Design review of a minibinder against a putative Planococcaceae synthase

The starting design is a 74-residue minibinder that lays its first strand alongside a strand of the target, a putative 2-succinyl-6-hydroxy-2,4-cyclohexadiene-1-carboxylate synthase from Planococcaceae. All structures and outcomes described here are computed, and none has been measured in an experiment.

Target sequence: MKEHIEGAEYHVEILNSGQSRTIVFLHGFTGSTASWEGISAALPDYRIVLIDLLGHGKTESPAQSSRYAMELQVRDLKKLLDKLGITDYALAGYSMGGRTALAFAAAYPEEVRLLILESASPGLKTTAEQLERQRRDEKLAERILADGIFEFVEFWEKIPLFDSQKNLSDKVKERIRHERIAQKPLGLANSLIGMGTGAQASYWEGLNRLDMPVLLVAGTLDLKFMEIAKRMSESLPKATFCAIEAGHAIHVEKPAEFATIVREYLSSNYQGGKS

Starting binder sequence: MKGKEFLHRFLIAGDKFVEVRAFDNDDGTYTVTVTRYLRDPDDKILYRKTSSQTFDTESMDFDEALELLERGLR

A model of the two together, with the target as the first chain:
């Protein structure tokens, strides 16, 4: 379905609409609602809300990168969920979607019954780190616009972050590639500039004020995000940290294991999310 | 009664599906609970085995305690 929010058309998919308990999923960079296909099928007891973030999938790609600021993305999501009549939900996000889910939970903690963060970061602690990441993301955005989607995806799928995906079946690799080539270069570029890891605020200092249950999921082969998840778990009041033997995109590489821990966590924590 | 939980972790790797909970008892000891999940090829949980033990914080560090309890569940 489509919903107009702040002058942009958002694409949303709702599954299992008769269920009373809700989980919202936010995809990563170059992803879409399609990213969650195998995971959503494993959650028949939940109403599932899949959202294409600004500049991704079937959601609009506004021309101005400033429209993609993390604060605006978070505000859009709140308005979108309100318009759909969806309140009090579990919120799950992968990578960029995890940074977005965390920022959302910080802004609207009353809405979020529990938080599931796959390979996610609270942002960067220092201005120097933020500026360096912004420079890299600006160069990447320029590359996307100059090279177009096919050449960008060929580059992107080979970066070290995804090395563990080399062992995936051809069918899975083609599904990932198909999803990525369906993206719009302008939307991807503006997303990096407006809400990239260096462009957003840091949430490191605020973690101890997030009182909802939080599940952190990281891949054991993804050493950077293993360390990030470990550090987050030390600051969050109600953290559970699940390590899965996988790379960065755990829901892609180990979908059964990811679905199992999500189901187990939801079963154990959904009723206790608001104490 | 258990103390304040300060750690809750899972590890899922190959055949291993392990849950660890740790509690600070506020008396110079901590309690570690390790649960091993046994599952079929479809990743359905068949049953759980749990072991729990209390350690003196001065006699053993937390990582050593985890290793001992995990070995005991093998």
């Amino acid at each position: 379905m489509k919903e107009h929010i702040e002058g942009a058309e958002y694409h949303v998919e709702i599954l299992n609409s008769g269920q009373s308990r809700t989980i919202v999923f936010l995809h990563g960079f170059t992803g879409s609602t399609a990213s969650w296909e195998g995971i959503s099928a494993a959650l028949p007891d939940y109403r599932i809300v899949l959202i294409d973030l600004l500049g991704h999938g079937k959601t609009e790609s506004p021309a101005q990168s400033s429209r993609y600021a993390m604060e605006l993305q978070v505000r859009d999501l709140k308005k979108l969920l309100d318009k759909l009549g969806i309140t009090d939900y579990a919120l799950a996000g992968y990578s960029m979607g995890g940074r977005t889910a965390l920022a959302f939970a910080a802004a609207y903690p009353e809405e979020v019954r529990l938080l599931i963060l796959e390979s996610a970061s609270p942002g960067l602690k220092t201005t120097a780190e933020q500026l360096e990441r912004q420079r890299r993301d600006e160069k990447l955005a320029e590359r996307i616009l100059a090279d177009g989607i096919f050449e960008f995806v060929e580059f992107w799928e080979k970066i070290p972050l995804f090395d563990s995906q080399k062992n995936l079946s051809d069918k899975v690799k083609e599904r990932i590639r198909h999803e990525r080539i369906a993206q719009k270069p302008l939307g991807l570029a503006n997303s990096l500039i407006g809400m990239g890891t260096g462009a957003q605020a840091s949430y490191w200092e605020g973690l101890n004020r997030l009182d909802m249950p939080v599940l952190l999921v990281a891949g054991t082969l993804d050493l950077k995000f293993m360390e990030i998840a470990k550090r987050m778990s030390e600051s969050l009041p109600k953290a559970t940290f699940c390590a899965i033997e996988a790379g960065h995109a755990i829901h892609v590489e180990k979908p059964a294991e990811f679905a199992t821990i999500v189901r187990e966590y939801l079963s154990s924590n959904y009723q206790g999310g608001k104490s | 009664m258990k103390g304040k939980e300060f750690l809750h972790r899972f590890l899922i790797a190959g055949d291993k599906f392990v849950e660890v909970r740790a509690f600070d008892n506020d008396d110079g000891t901590y309690t570690v609970t390790v649960t091993r999940y046994l599952r079929d090829p479809d990743d359905k949980i068949l049953y759980r085995k749990t072991s729990s033990q209390t350690f003196d914080t001065e006699s053993m560090d937390f990582d050593e305690a985890l290793e001992l309890l995990e070995r005991g569940l093998r």

Backbone hydrogen bonds join binder His8, Phe10 and Ile12 to target Phe241, Ala243 and Glu245. Binder Phe10 lies against target Thr240, Cys242 and Ile261, and Ile12 against target Cys242, Ile244 and Glu257. Along the neighbouring target helix, binder Phe17 and Asp43 meet Thr260, while binder Arg48 forms a salt bridge with Glu264. Each candidate mutates the binder and is compared with the reference, the best design up to that point.

The first candidate carries p.Phe10Leu, and its predicted binding is far weaker than that of the reference. Leucine keeps the backbone hydrogen bonds and the contact with target Cys242, but no longer reaches Thr240 or Ile261. Elsewhere, binder Arg39 replaces Arg48 as the partner of target Glu264, and binder Asp43 gains a salt bridge with target Arg263 while giving up other contacts. The likely reading is that this spot between the target's strand and helix needs the breadth of an aromatic ring.

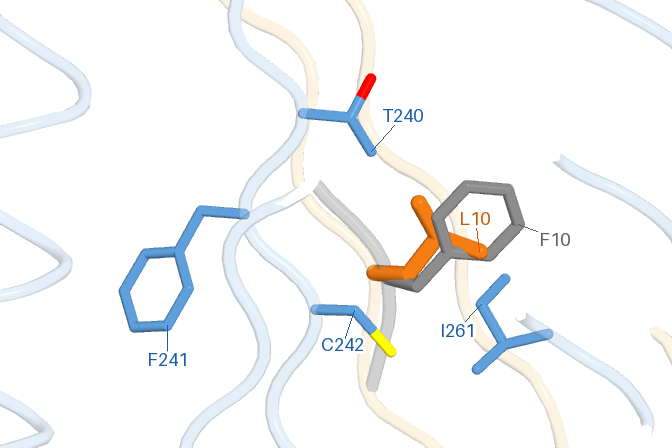
The p.Phe10Leu mutation beside target Thr240, Phe241, Cys242 and Ile261, with the old side chain in gray, the new one in orange and target residues in blue. Here and below, any dashes link polar atoms that lie close in one sampled model; a bond that most other predictions lack is treated as absent in the text.

For the p.Arg9Met candidate, the predicted strength of binding grows. Both residues rest against target Phe241, and binder Ile45 picks up a contact with target Glu264. Methionine offers a flexible, nonpolar side chain without arginine's charge, which plausibly suits the aromatic face of Phe241 better. This candidate becomes the reference.

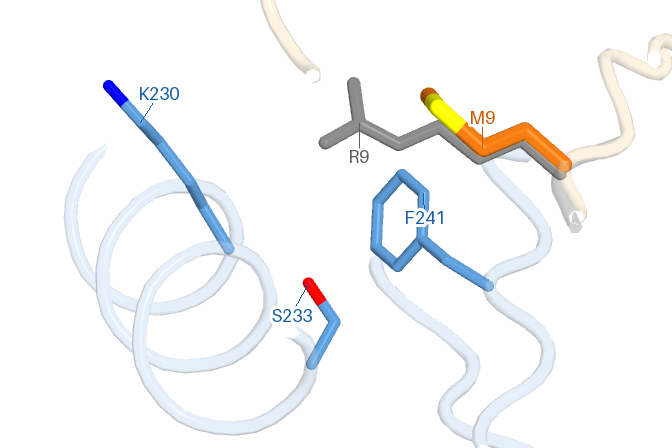
The p.Arg9Met mutation with target Lys230, Ser233 and Phe241.

With p.Leu66His, modelled affinity is roughly maintained. Leu66, on the binder's helix, leans on target Met226, whereas histidine only grazes it. Loosening this hydrophobic contact has little apparent cost, which suggests it is peripheral. The reference keeps leucine.

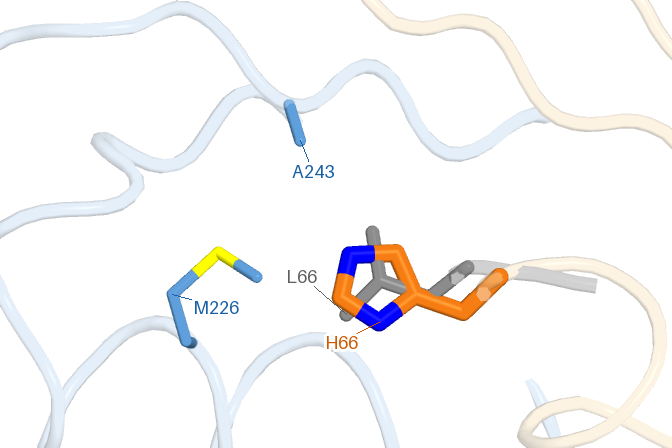
The p.Leu66His mutation with target Met226 and Ala243.

With p.Gly14Met in place, the binder is expected to bind much worse. Gly14 sits in the loop after the first strand and just brushes target Glu245. The mutant cannot be placed reliably on the target, so there are no new contacts to interpret. Glycine may permit a backbone turn that methionine resists, or there may be no room for a side chain here. Glycine stays.

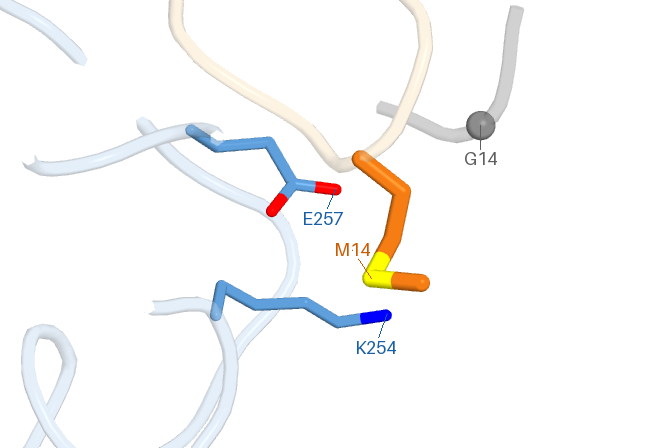
The p.Gly14Met mutation, laid onto the earlier design's pose, with target Lys254 and Glu257.

The next candidate combines p.Leu11Phe, p.Ala13Glu and p.Phe62Gln, and its computed binding falls far below that of the reference. In the reference, binder Leu11 touches target Ala243, Ala13 touches target Glu245, and Phe62, on the binder's helix, lies against target Lys230 and Phe241. The candidate has no dependable binding arrangement. A ring at 11 could crowd the paired strands, glutamate at 13 could repel Glu245, and glutamine at 62 removes a hydrophobic surface. These effects cannot be separated, and none of the mutations is kept.

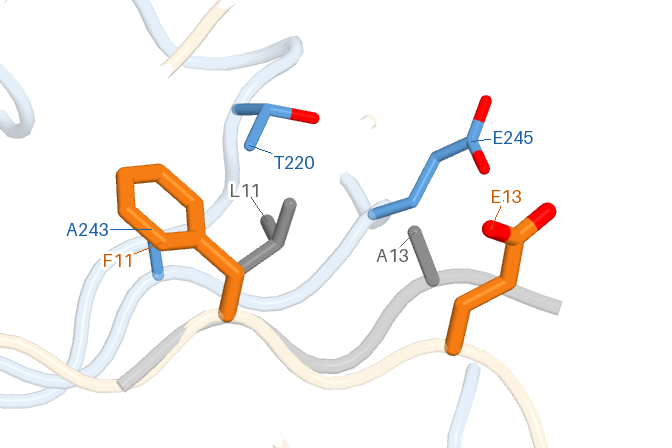
The p.Leu11Phe and p.Ala13Glu mutations with target Thr220, Ala243 and Glu245.

For p.His8Tyr, the predicted strength of binding shrinks sharply. Binder His8 rests on target Thr240 and hydrogen bonds to it, while its backbone pairs with target Phe241. With tyrosine, the prediction settles on no trustworthy position for the binder. The longer ring may fit poorly at this end of the paired strands, though the cause remains uncertain. Histidine is retained.

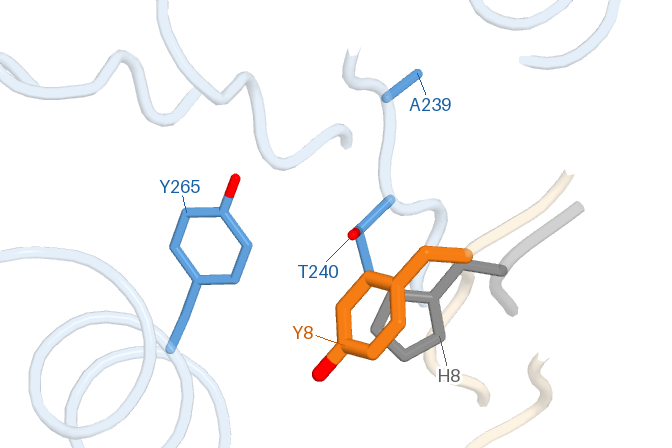
The p.His8Tyr mutation, laid onto the earlier design's pose, with target Ala239, Thr240 and Tyr265.

The p.Leu66Glu candidate leaves modelled affinity about where it was. Glutamate gives up leucine's contact with target Met226 and finds no lasting partner in its place. Since both histidine and an acid are tolerated, binder position 66 appears to contribute little to the interface. The reference is unchanged.

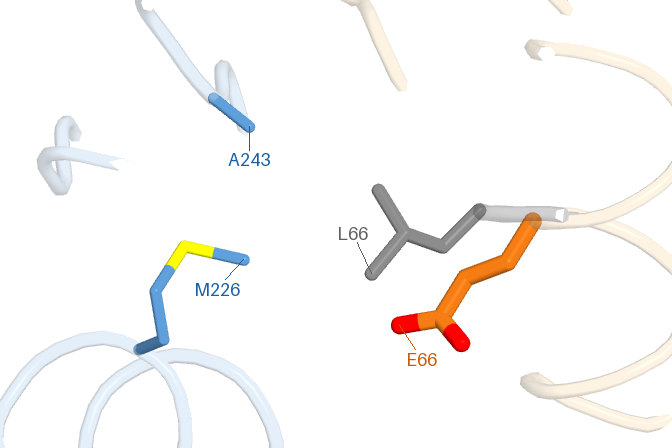
The p.Leu66Glu mutation with target Met226 and Ala243.

With p.Met60Leu in place, the binder is expected to bind the target better. Position 60 lies in a binder loop, and neither residue makes sustained contact with the target, so the interface does not explain the gain. An effect on the binder's own fold is possible but unproven. Leu60 joins Met9 in the new reference.

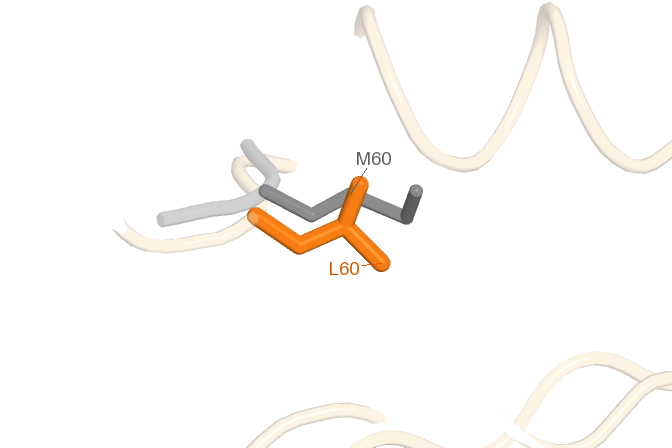
The p.Met60Leu mutation, with no target residue near enough to be drawn.

The candidate with p.Gln53Thr has predicted binding on par with that of the reference. Position 53, on the binder's fourth strand, stays clear of the target with either residue. A close approach of like charges, between binder Asp43 and target Glu257, disappears without any evident benefit. The mutation is not carried forward.

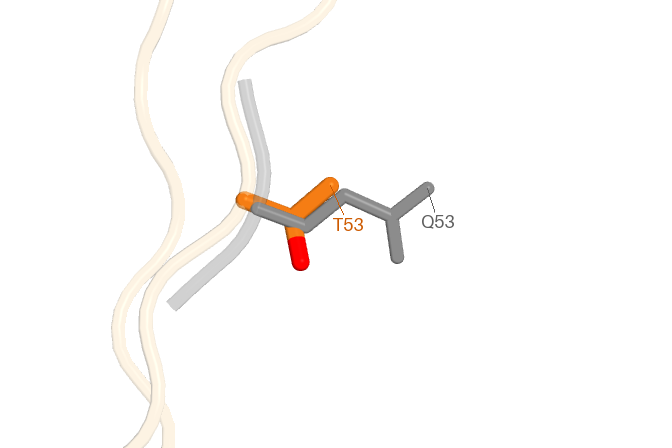
The p.Gln53Thr mutation, with no target residue within drawing range.

When p.Phe10Leu, p.Asp43Glu and p.Phe62Glu are made together, the computed strength of binding drops steeply. Leu10 again loses target Thr240 and Ile261. Binder Glu43 leaves target Ala256 and Glu257, hydrogen bonds to Thr260 and forms a salt bridge with Arg263. Binder Glu62 still touches target Lys230, but loses Phe241 and comes near the like charge of target Glu234. Binder Phe17 also loses target Ile261, and Arg39 again replaces Arg48 opposite target Glu264.

Because p.Phe10Leu is very damaging alone, it could account for much of this result, and the effect of each glutamate remains unknown. The new polar contacts do not rescue the combination, and the reference stands.

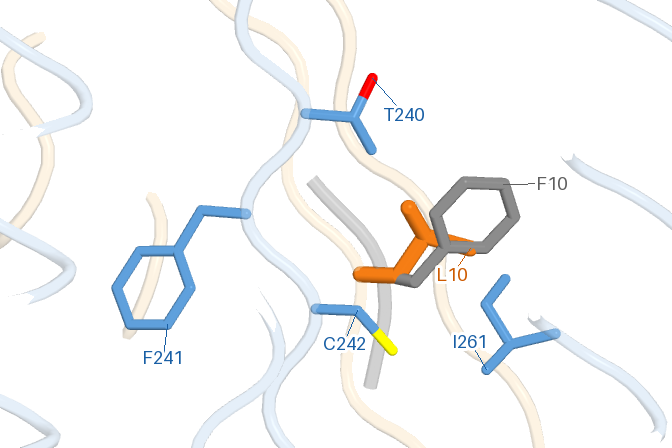
The p.Phe10Leu mutation in this candidate, with target Thr240, Phe241, Cys242 and Ile261.

With p.Phe10Tyr, p.Lys44Pro and p.Ile45Leu together, modelled affinity improves. Tyr10 keeps the contacts that phenylalanine makes. In the binder loop, Lys44 has no regular partner, while Pro44 lightly touches target Ala256 and Thr260. Ile45 only skims target Thr260 and Glu264, but Leu45 settles against target Ala42, Ala256 and Arg263, and its backbone hydrogen bonds to Thr260. Binder Tyr47 now meets Thr260 as well, and binder Arg39 forms a salt bridge with target Glu257. Binder Asp43 withdraws from target Ala256 and Glu257, and binder His8 loses its hydrogen bond to target Thr240.

Proline may restrain the loop in a shape that presents leucine to the target helix, although this candidate alone cannot apportion credit. All three mutations enter the reference.

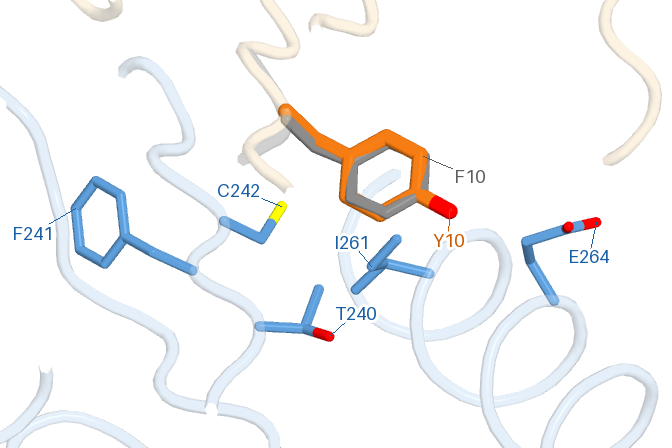
The p.Phe10Tyr mutation with target Thr240, Phe241, Cys242, Ile261 and Glu264.

With p.Phe62Trp in place, the binder is expected to bind about as well as before. Tryptophan preserves the contacts with target Lys230 and Phe241 and extends to target Ser233. There seems to be room for a larger ring, but the added surface brings no clear advantage, so Phe62 stays.

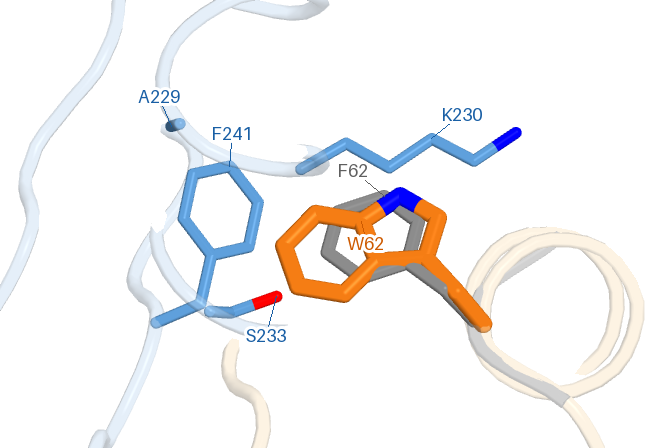
The p.Phe62Trp mutation with target Ala229, Lys230, Ser233 and Phe241.

The candidate carrying p.Met9Gln has weaker predicted binding than the reference. Glutamine still lies against target Phe241, so the difference probably comes from the character of the contact. It resembles methionine in size but ends in a polar amide. Methionine thus outperforms both a charged and a neutral polar residue, which points to a preference for a nonpolar side chain. Met9 is kept.

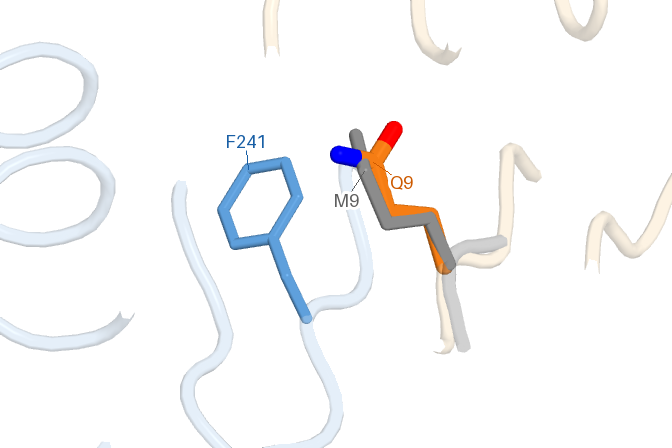
The p.Met9Gln mutation with target Phe241.

For the reversion p.Tyr10Phe, the computed strength of binding persists essentially unchanged. Either ring touches target Thr240, Cys242 and Ile261, with the same backbone pairing. The tyrosine hydroxyl therefore seems dispensable, and the earlier gain probably comes from the loop mutations at binder positions 44 and 45, whose separate roles remain unresolved. The reference keeps Tyr10.

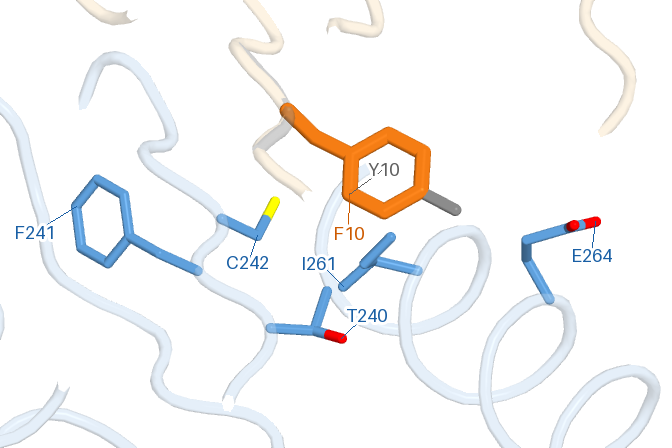
The p.Tyr10Phe mutation with target Thr240, Phe241, Cys242, Ile261 and Glu264.

With p.Met9Ser, p.Phe17Leu and p.Pro44Ala together, modelled affinity worsens greatly. In the reference, binder Met9 covers target Phe241, Phe17 on the second strand rests on target Thr260, and Pro44 sits at the edge of Ala256 and Thr260. No convincing bound structure emerges for the candidate. Serine fits poorly with the apparent nonpolar preference at 9, but losing the ring at 17 or the rigidity at 44 could also matter. None of these mutations is adopted.

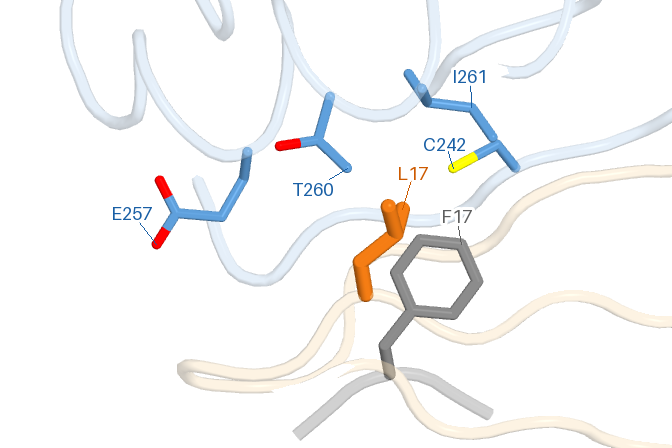
The p.Phe17Leu mutation, laid onto the earlier design's pose, with target Cys242, Glu257, Thr260 and Ile261.

The best design overall carries p.Arg9Met, p.Phe10Tyr, p.Lys44Pro, p.Ile45Leu and p.Met60Leu. It is predicted to bind far better than the starting design, and its interface is modelled with confidence.

Final binder sequence: MKGKEFLHMYLIAGDKFVEVRAFDNDDGTYTVTVTRYLRDPDDPLLYRKTSSQTFDTESLDFDEALELLERGLR

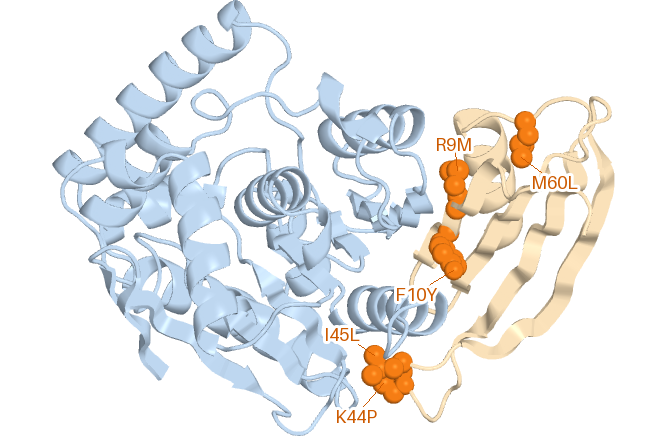
The whole final complex, with the target in pale blue, the binder in pale orange and side chains that differ from the start as orange spheres.

For this target, the predictions favor a binder strand paired through its backbone with target Phe241, Ala243 and Glu245. On that strand, they favor histidine over tyrosine at 8, nonpolar methionine at 9 against target Phe241, and phenylalanine or tyrosine at 10 across target Thr240, Cys242 and Ile261, with glycine in the following loop at 14. Binder Ile12 contacts the target from start to finish but is never varied. Along the target helix, the predictions favor Pro44 and Leu45 as a pair, with leucine against target Ala42, Ala256 and Arg263, while binder Phe17 and Tyr47 touch target Thr260.

Either phenylalanine or tryptophan serves at binder position 62, and Leu60 is favored for reasons the contacts do not reveal. The final model also has salt bridges from binder Arg39 to target Glu257 and from binder Asp63 to target Lys230, neither tested directly. Binder positions 53 and 66 tolerate the substitutions tried. The predictions argue against leucine at 10, a polar or charged residue at 9, tyrosine at 8 and methionine at 14, and they give no reason to expect added salt bridges to make up for lost aromatic packing.